A leucine ends the chain of the growth inhibitor PemK from Burkholderiaceae, and it forms part of a site lined with aliphatic side chains and arginines. A helical minibinder of 69 residues is modelled against this site. All structures and effects described here are computed predictions, and real binding may differ.

Target sequence: MDDGIPEAGEVWWVQLAPTMGAEQSGKRPFLVISPKAVNGVIHRVIGVTISRTNHEWQTEIPLSTLPEPCVAQADQIRSVDIEARNAEFRGHKVTEAELESVREAVRPLIGL

Starting binder: SREEMLEYLKKHGDGGVSPEETVVAIALVLALAEKDKEEVKRLKEYVESNPELSGLLKMIDVIEKELNQ

Co-folded model of the target and the binder:
């Protein structure tokens, strides 16, 4: 069902600017890791950015389902207001294993 | 580290939500994904003890309902 609410594992293109001093333009691919049940109530999603640059860091998770080689960047985790960021779904989802790998890479970074 | 994550989120914040609130929201998402009822309970008590985190109570209510279905 396409009700416009992101689901965990989906890749959405989001407007990540403006931040202080940010130079980003256009939309960036963003992997949603928060469950749909949460996303639909709080109007925000938690997720990580996706980049075509792979530094082979422990925080970078290779993704297999997108058109070009890329990694999820667990250290670039964000909470995003999906309405304010003009979020767009283009039909791409990562595997469940990849989603779990990203979530596991995030866990030690938040210090809880 | 938590301090490094808080500093990161301060620089890359998405307006209107503090870095501390965001860190706890991420922890709640991870706890729900693992269906870790004890971690959700721990985080709920932490939120209830910190008035600046009260914005997370709605998210916690949803998570508790998901875990108890």
């Amino acid at each position: 069902m396409d009700d416009g609410i992101p689901e965990a594992g989906e890749v959405w293109w989001v407007q990540l600017a403006p931040t202080m001093g940010a130079e980003q333009s256009g939309k960036r691919p963003f992997l949603v890791i928060s469950p749909k049940a949460v996303n639909g109530v709080i109007h925000r999603v938690i997720g990580v950015t996706i980049s075509r640059t792979n530094h082979e860091w422990q925080t970078e998770i290779p993704l297999s389902t997108l058109p070009e080689p890329c990694v999820a960047q667990a250290d670039q985790i964000r909470s995003v207001d999906i309405e304010a960021r003009n979020a767009e779904f283009r039909g791409h989802k990562v595997t469940e294993a990849e989603l779990e790998s990203v979530r596991e890479a995030v866990r030690p970074l938040i210090g809880l | 580290s938590r301090e490094e994550m808080l500093e990161y989120l301060k620089k890359h914040g998405d307006g209107g939500v503090s870095p501390e609130e965001t860190v706890v929201a991420i922890a709640l998402v991870l706890a729900l994904a693992e269906k870790d009822k004890e971690e959700v309970k721990r985080l709920k008590e932490y939120v209830e003890s910190n008035p600046e985190l009260s914005g997370l109570l709605k998210m916690i209510d949803v998570i508790e309902k998901e875990l108890n279905q």

Each trial is compared with the parent sequence, meaning the best design so far. Substituted residues belong to the binder, and their contact partners to the target.

The first trial combines Glu34Lys and Val62Ala. Glu34, in helix 2, forms a salt bridge with Arg107 near the target's Glu104, while Val62, in helix 4, rests on Ala37 and Val41. The predicted call is that binding is sharply down. The variant cannot be placed reliably. Charge reversal beside an arginine and loss of hydrophobic bulk are both plausible causes.

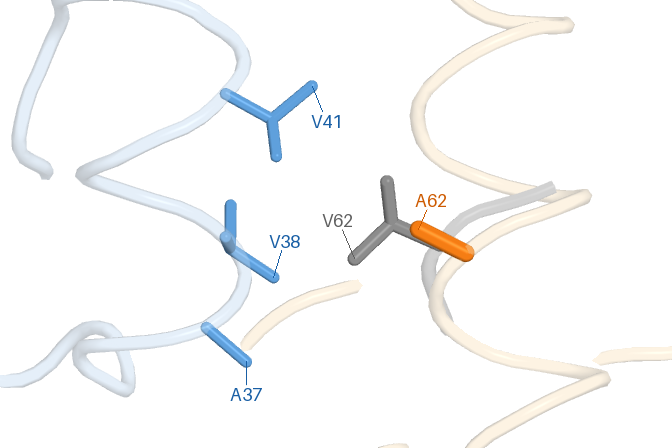
Val62Ala overlaid on the parent's pose near Ala37, Val38 and Val41, with the old side chain gray, the new one orange and target residues blue. Dashes in these pictures mark polar contacts in a single prediction; the discussion ignores those that don't recur across predictions.

Val29Gly and Leu30Lys alter neighbours in helix 2, where Val29 meets Ser34 and Pro35, and Leu30 lies against Arg103 and Arg107. One would expect this variant to bind far more weakly than the parent sequence. Again no dependable pose emerges. Glycine may loosen the helix, and lysine may be repelled by the arginines.

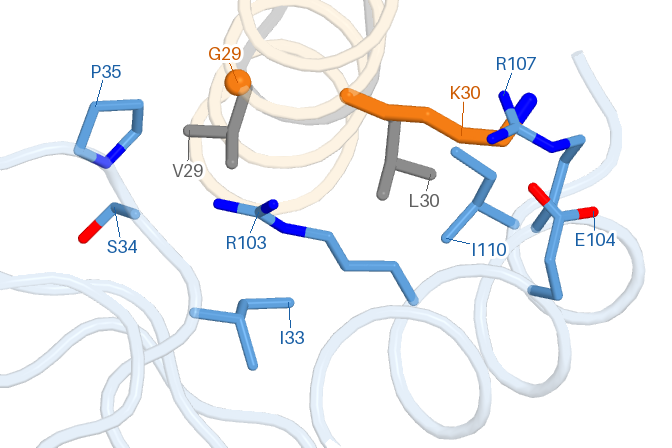
Val29Gly and Leu30Lys overlaid on the parent's pose near Ser34, Pro35, Arg103 and Arg107.

Tyr8Phe comes with Ala25Val. Tyr8, in helix 1, leans on Gln76 and Ile77 and hydrogen-bonds to their backbone and to Arg78; Ala25 grazes Ile46. Predicted binding deteriorates. Val25 reaches Ile46 properly, but Phe8 keeps only its Gln76 contact. The missing hydroxyl may be the cost, though the substitutions are not tested apart.

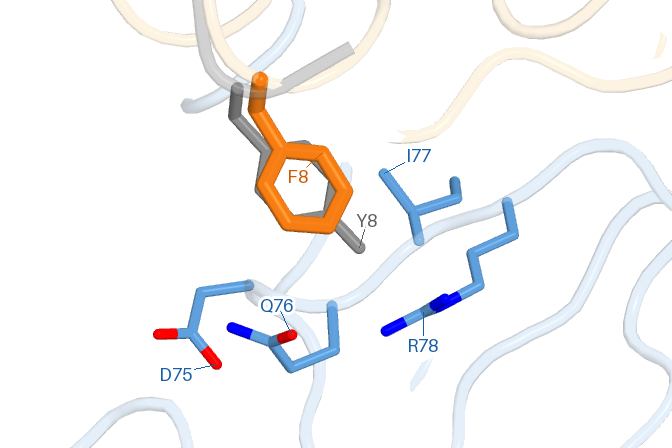
Tyr8Phe beside Gln76, Ile77 and Arg78.

Ala27Ser changes a helix 2 residue that only brushes Ile110 and Leu112. On this prediction, binding is hardly different. Serine still skims Ile110, and so slight a contact seems to tolerate a small polar group.

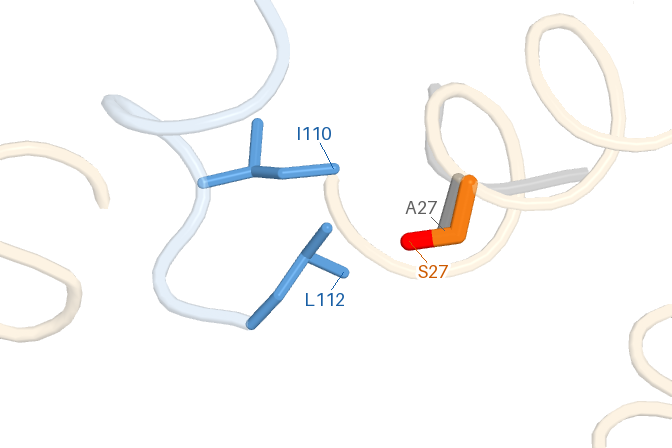
Ala27Ser beside Ile110 and Leu112.

Next are Arg2Lys and Val24Thr. Arg2 lightly touches the target's tail, Leu109 to Leu112, and Val24 just reaches Leu112. The pair leaves modelled binding much as it is. Both positions lose touch with Leu112, as does the binder's Val23, while its Val62 gains Val38. Small losses and gains may cancel.

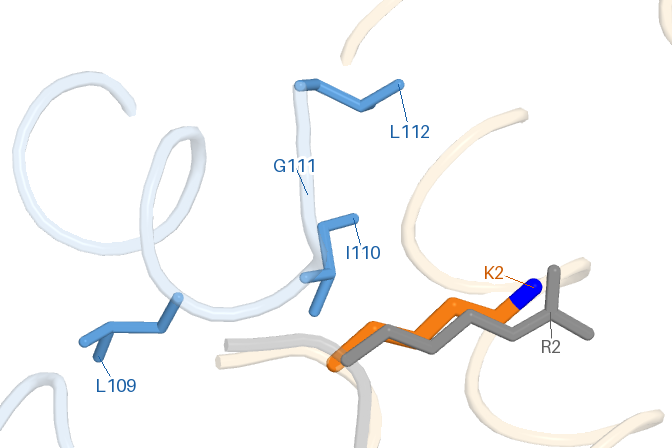
Arg2Lys beside Leu109, Ile110, Gly111 and Leu112.

Met5Ile and Lys58Asn replace a methionine lying on Ile77, Leu109 and Ile110 and a lysine lying on Val41. Swapping them in should leave an about equally good binder. Ile5 gives up Ile110 and Asn58 only grazes Val41, but helix 1 makes new contacts with Arg78, which may compensate.

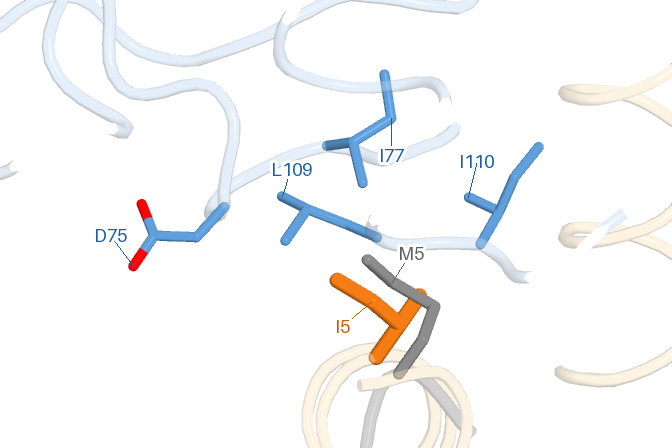
Met5Ile beside Ile77, Leu109 and Ile110.

Val23Leu lengthens a helix 2 side chain that rests on Leu112. Here the predicted call is that binding is up. Leu23 spans both Ile110 and Leu112, and the binder's Val29 picks up Ile33. The extra reach probably covers the hydrophobic tail better. This variant becomes the parent sequence.

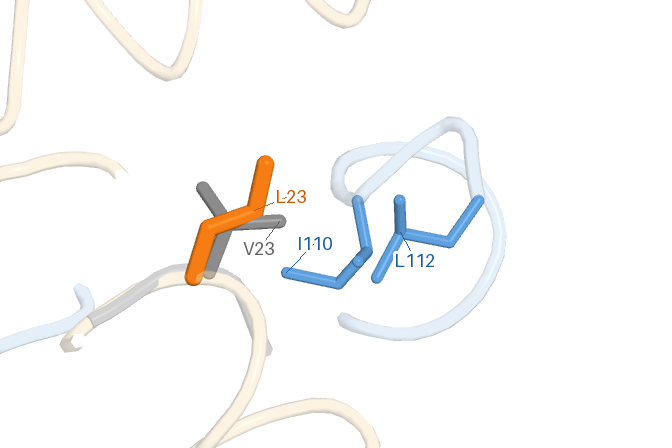
Val23Leu beside Ile110 and Leu112.

Met59Ile acts in helix 4, where the methionine sits against Val38 and Ile42. One would expect the variant to bind about as tightly as the parent sequence. Isoleucine keeps both partners, so another aliphatic side chain appears to serve, and Met59 stays.

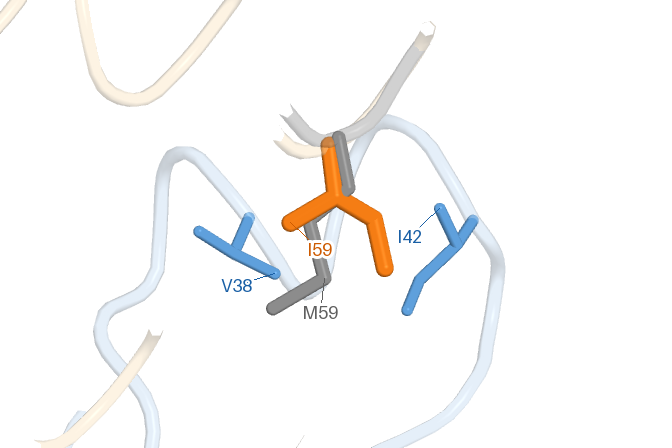
Met59Ile beside Val38 and Ile42.

Leu9His replaces a helix 1 leucine in marginal contact with Ile77. Relative to the parent sequence, computed binding declines. Histidine only skims Ile77 and Arg78, while the binder's Met5 and Tyr8 lose their packing against Ile77 and Tyr8 loses its hydrogen bond to Arg78. The polar ring may unsettle its neighbours.

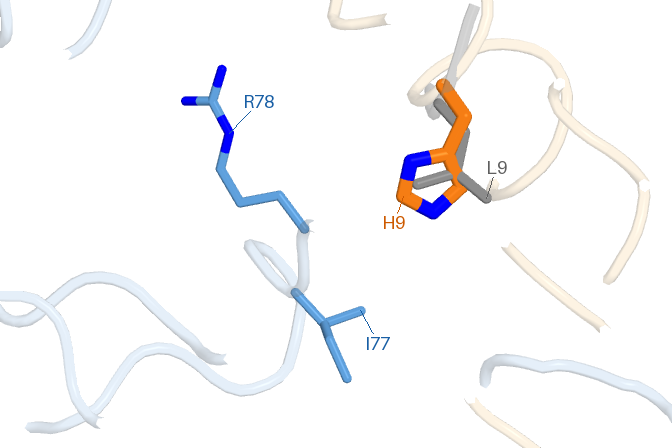
Leu9His beside Ile77 and Arg78.

Met5Asp and Ile26Thr make two hydrophobic positions polar. Met5 now touches Ile77 and Leu109, and Ile26 sits among Ile46, Ile77 and Ile110. On this prediction, the pair makes binding stronger. Asp5 has no lasting contact, but Thr26 keeps the same partners, and the binder's Ala25 and Val29 settle onto Ile46. A smaller residue at 26 may let helix 2 seat more closely. Both substitutions enter the parent sequence.

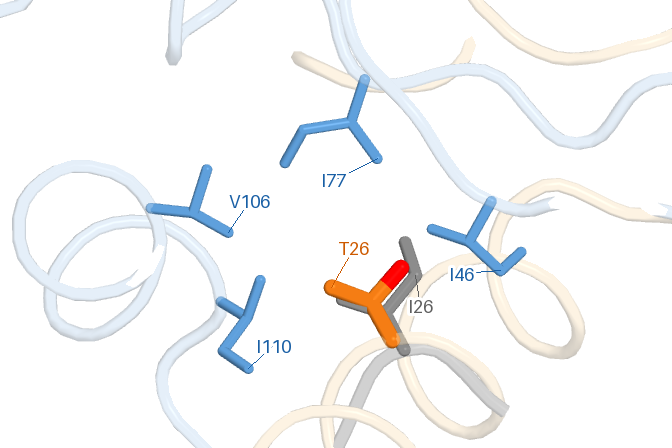
Ile26Thr among Ile46, Ile77, Val106 and Ile110.

Consider Leu32Ala, which trims a helix 2 side chain lying on Pro35. It makes little difference to predicted binding. Alanine no longer reaches the target, suggesting that this contact is dispensable.

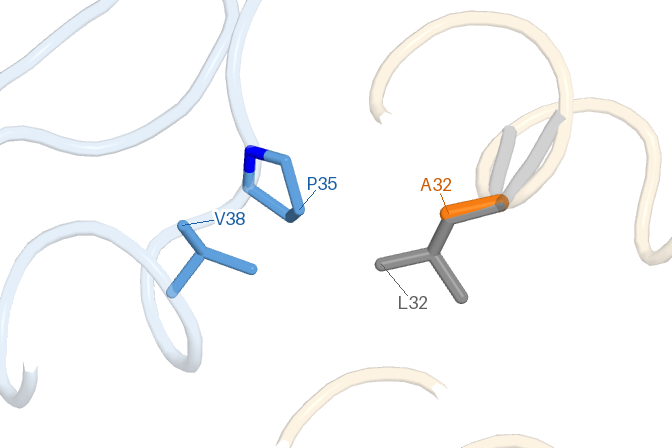
Leu32Ala beside Pro35 and Val38.

Leu9Phe changes a leucine that now has no regular partner. Swapping it in is expected to give an equally good binder, or nearly so. Phenylalanine just reaches Ile77, and the binder's Asp14 trades its salt bridge with Arg85 for a hydrogen bond to the Ser79 backbone. A nonpolar ring seems tolerable here, though histidine was tried on an earlier parent.

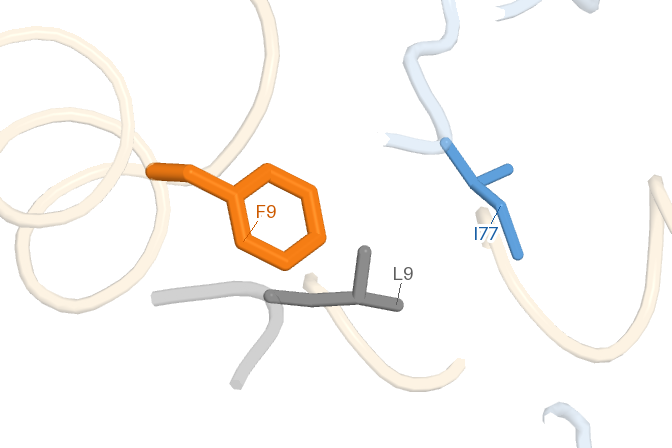
Leu9Phe beside Ile77, with the parent overlaid on the new pose.

Thr26Ile restores the original residue where threonine meets Ile46, Ile77 and Ile110. The call from the prediction is that binding is steeply down. Isoleucine has the same partners, but the binder's Ala25 loses Ile46 and its Val29 loses Ile33. This single change shows that Thr26 matters in the presence of Asp5, probably because greater bulk props the helix away from the target.

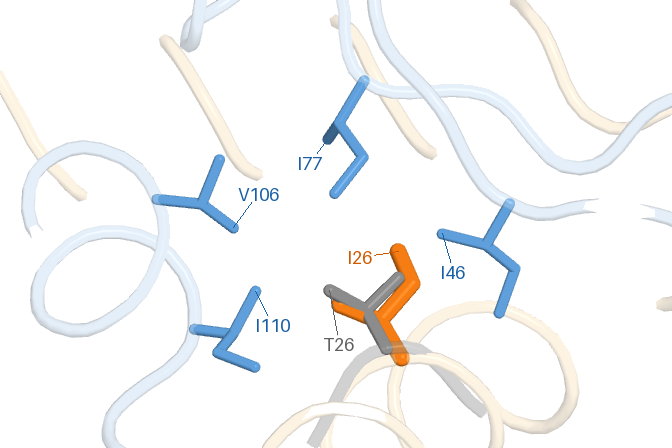
Thr26Ile among Ile46, Ile77, Val106 and Ile110.

Asp5Leu is paired with Val17Glu. Asp5 is free of the target, and Val17, in a loop, leans on Arg44. One would expect much weaker binding than with the parent sequence. Leu5 does reach Ile77 and Leu109, and Glu17 forms a salt bridge with Arg44 and a hydrogen bond with Ser79. However, the binder's Leu23 loses Ile110, and its Ala25 and Val29 lose Ile46. The new contacts may come at the expense of seating helix 2.

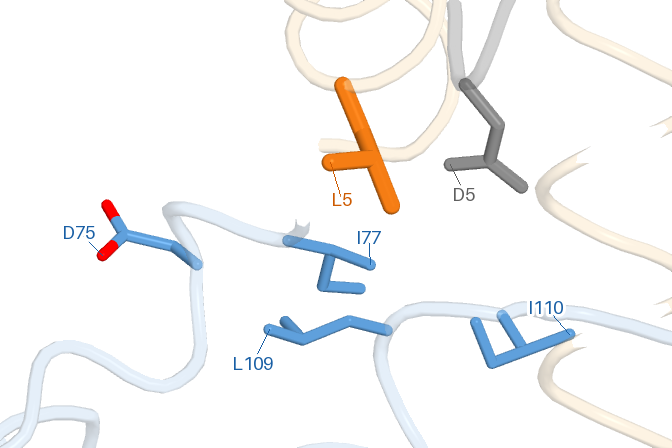
Asp5Leu beside Ile77, Leu109 and Ile110, with the parent overlaid on the new pose.

Asp5Ser and Leu30Glu change the same free aspartate and the leucine lying along Arg103 and Arg107. Modelled binding deteriorates greatly. Ser5 hydrogen-bonds to the Leu109 backbone and Glu30 forms salt bridges with both arginines, yet the binder's Leu23 again loses Ile110. Position 30 may need to cover the arginines' nonpolar stems more than match their charge, although Ser5 could share the blame.

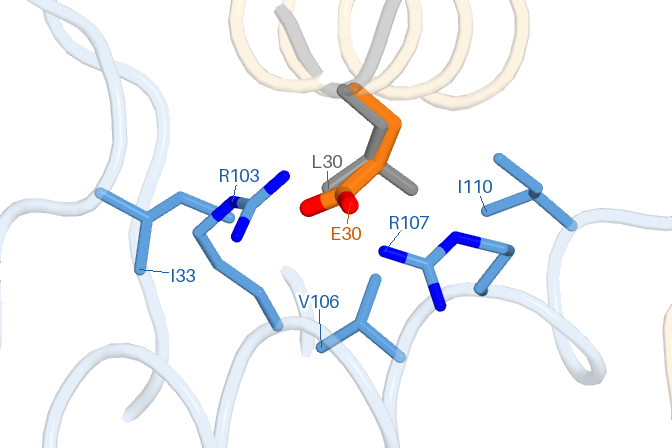
Leu30Glu beside Arg103, Val106, Arg107 and Ile110.

Leu32Tyr and Glu34Asp lie late in helix 2. Leu32 touches Pro35, and Glu34 pairs with Arg107 while sitting close to the like charge of Glu104. On this prediction, the two make binding stronger. Tyr32 keeps Pro35, and the shorter Asp34 holds the salt bridge without crowding Glu104, which may relieve repulsion. Both are carried into the parent sequence.

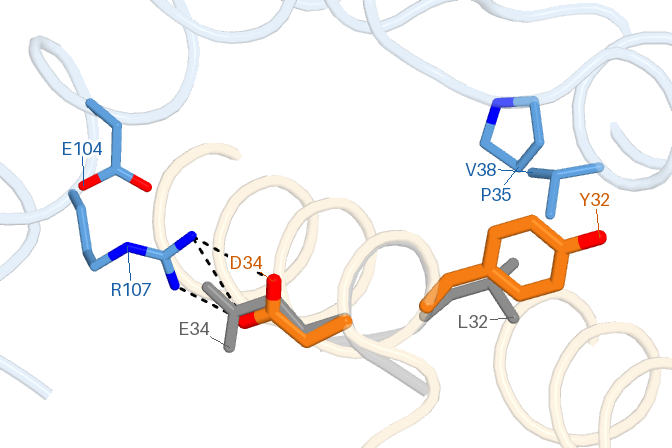
Leu32Tyr and Glu34Asp beside Pro35, Glu104 and Arg107.

Take Ala27Asp with Arg42Gln. Ala27 brushes Ile110 and Leu112, while the binder's Arg42, in helix 3, hydrogen-bonds to the backbone of Leu112. Together they badly hurt predicted binding. Gln42 loses that bond, Asp27 presses against both hydrophobic residues, and the binder's Val24 loses Leu112. Either substitution could be responsible, since one puts an acid near the chain's terminal carboxylate and the other removes a positive charge there.

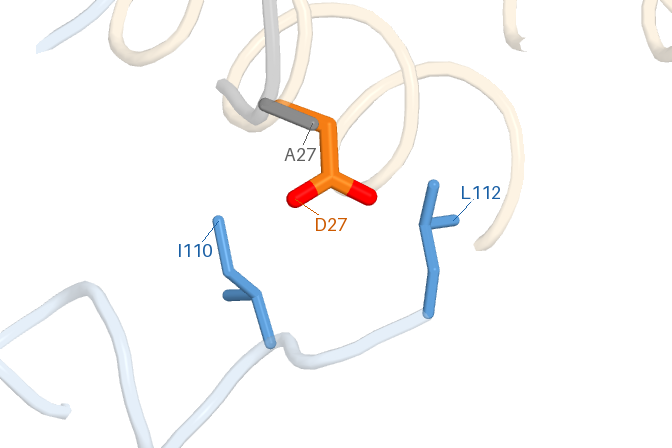
Ala27Asp beside Ile110 and Leu112.

Met59Arg puts a charge where methionine covers Val38 and Ile42. Swapping it in should leave a far weaker binder. The prediction yields no trustworthy placement. Since isoleucine is tolerated here, the likely problem is burying a long, charged side chain against a hydrophobic patch.

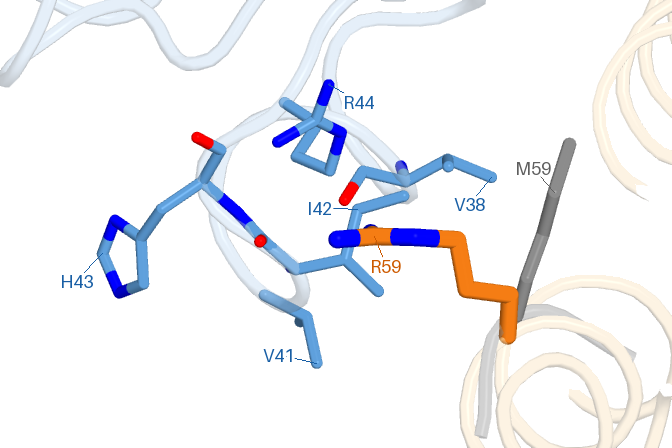
Met59Arg overlaid on the parent's pose near Val38, Val41 and Ile42.

Tyr32Glu replaces the ring that rests on Pro35. The predicted call is that binding is essentially flat, and Tyr32 stays. Glutamate also lies against Pro35. The indifference of this position suggests that Asp34 supplies the earlier gain, although Glu34Asp is never tested alone.

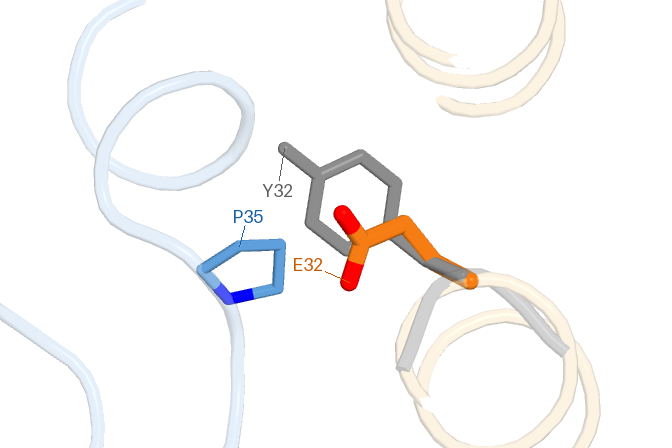
Tyr32Glu beside Pro35.

The best design overall carries Met5Asp, Val23Leu, Ile26Thr, Leu32Tyr and Glu34Asp. Its interface is modelled with confidence, and it is predicted to bind far better than the starting binder.

Final binder: SREEDLEYLKKHGDGGVSPEETLVATALVLAYADKDKEEVKRLKEYVESNPELSGLLKMIDVIEKELNQ

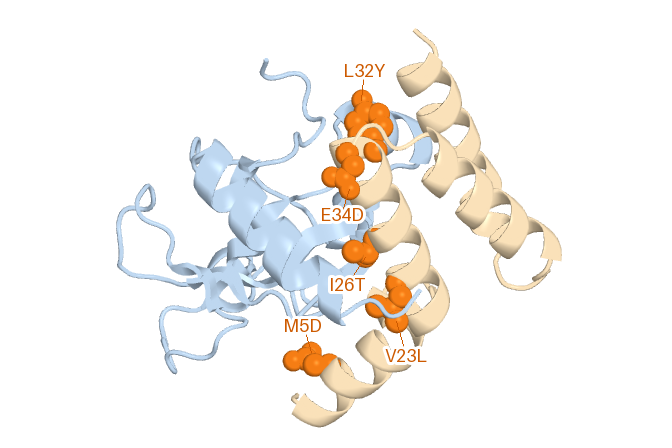
The whole final complex, with the target pale blue, the binder pale orange and side chains that differ from the start as orange spheres.

Against this target, the predictions favor a closely seated helix 2. That means leucine at binder position 23 for the target's hydrophobic tail, compact threonine at 26 among Ile46, Ile77 and Ile110, and aliphatic residues at 29 and 30 against Ile33 to Pro35 and the stems of Arg103 and Arg107. A short acid at 34 suits Arg107 while staying clear of Glu104. Helix 4 should present nonpolar side chains at 59 and 62 to the patch formed by Ala37, Val38, Val41 and Ile42, and the binder's Arg42 is worth keeping beside Leu112. The support for 29, 30, 34, 42 and 62 comes only from paired substitutions. Position 32 is permissive.

The predictions disfavor arginine at 59, histidine at 9 and isoleucine at 26 alongside Asp5. Less certainly, they argue against lysine at 30 or 34, acids at 17, 27 or 30, and added polar contacts that come with looser packing of helix 2.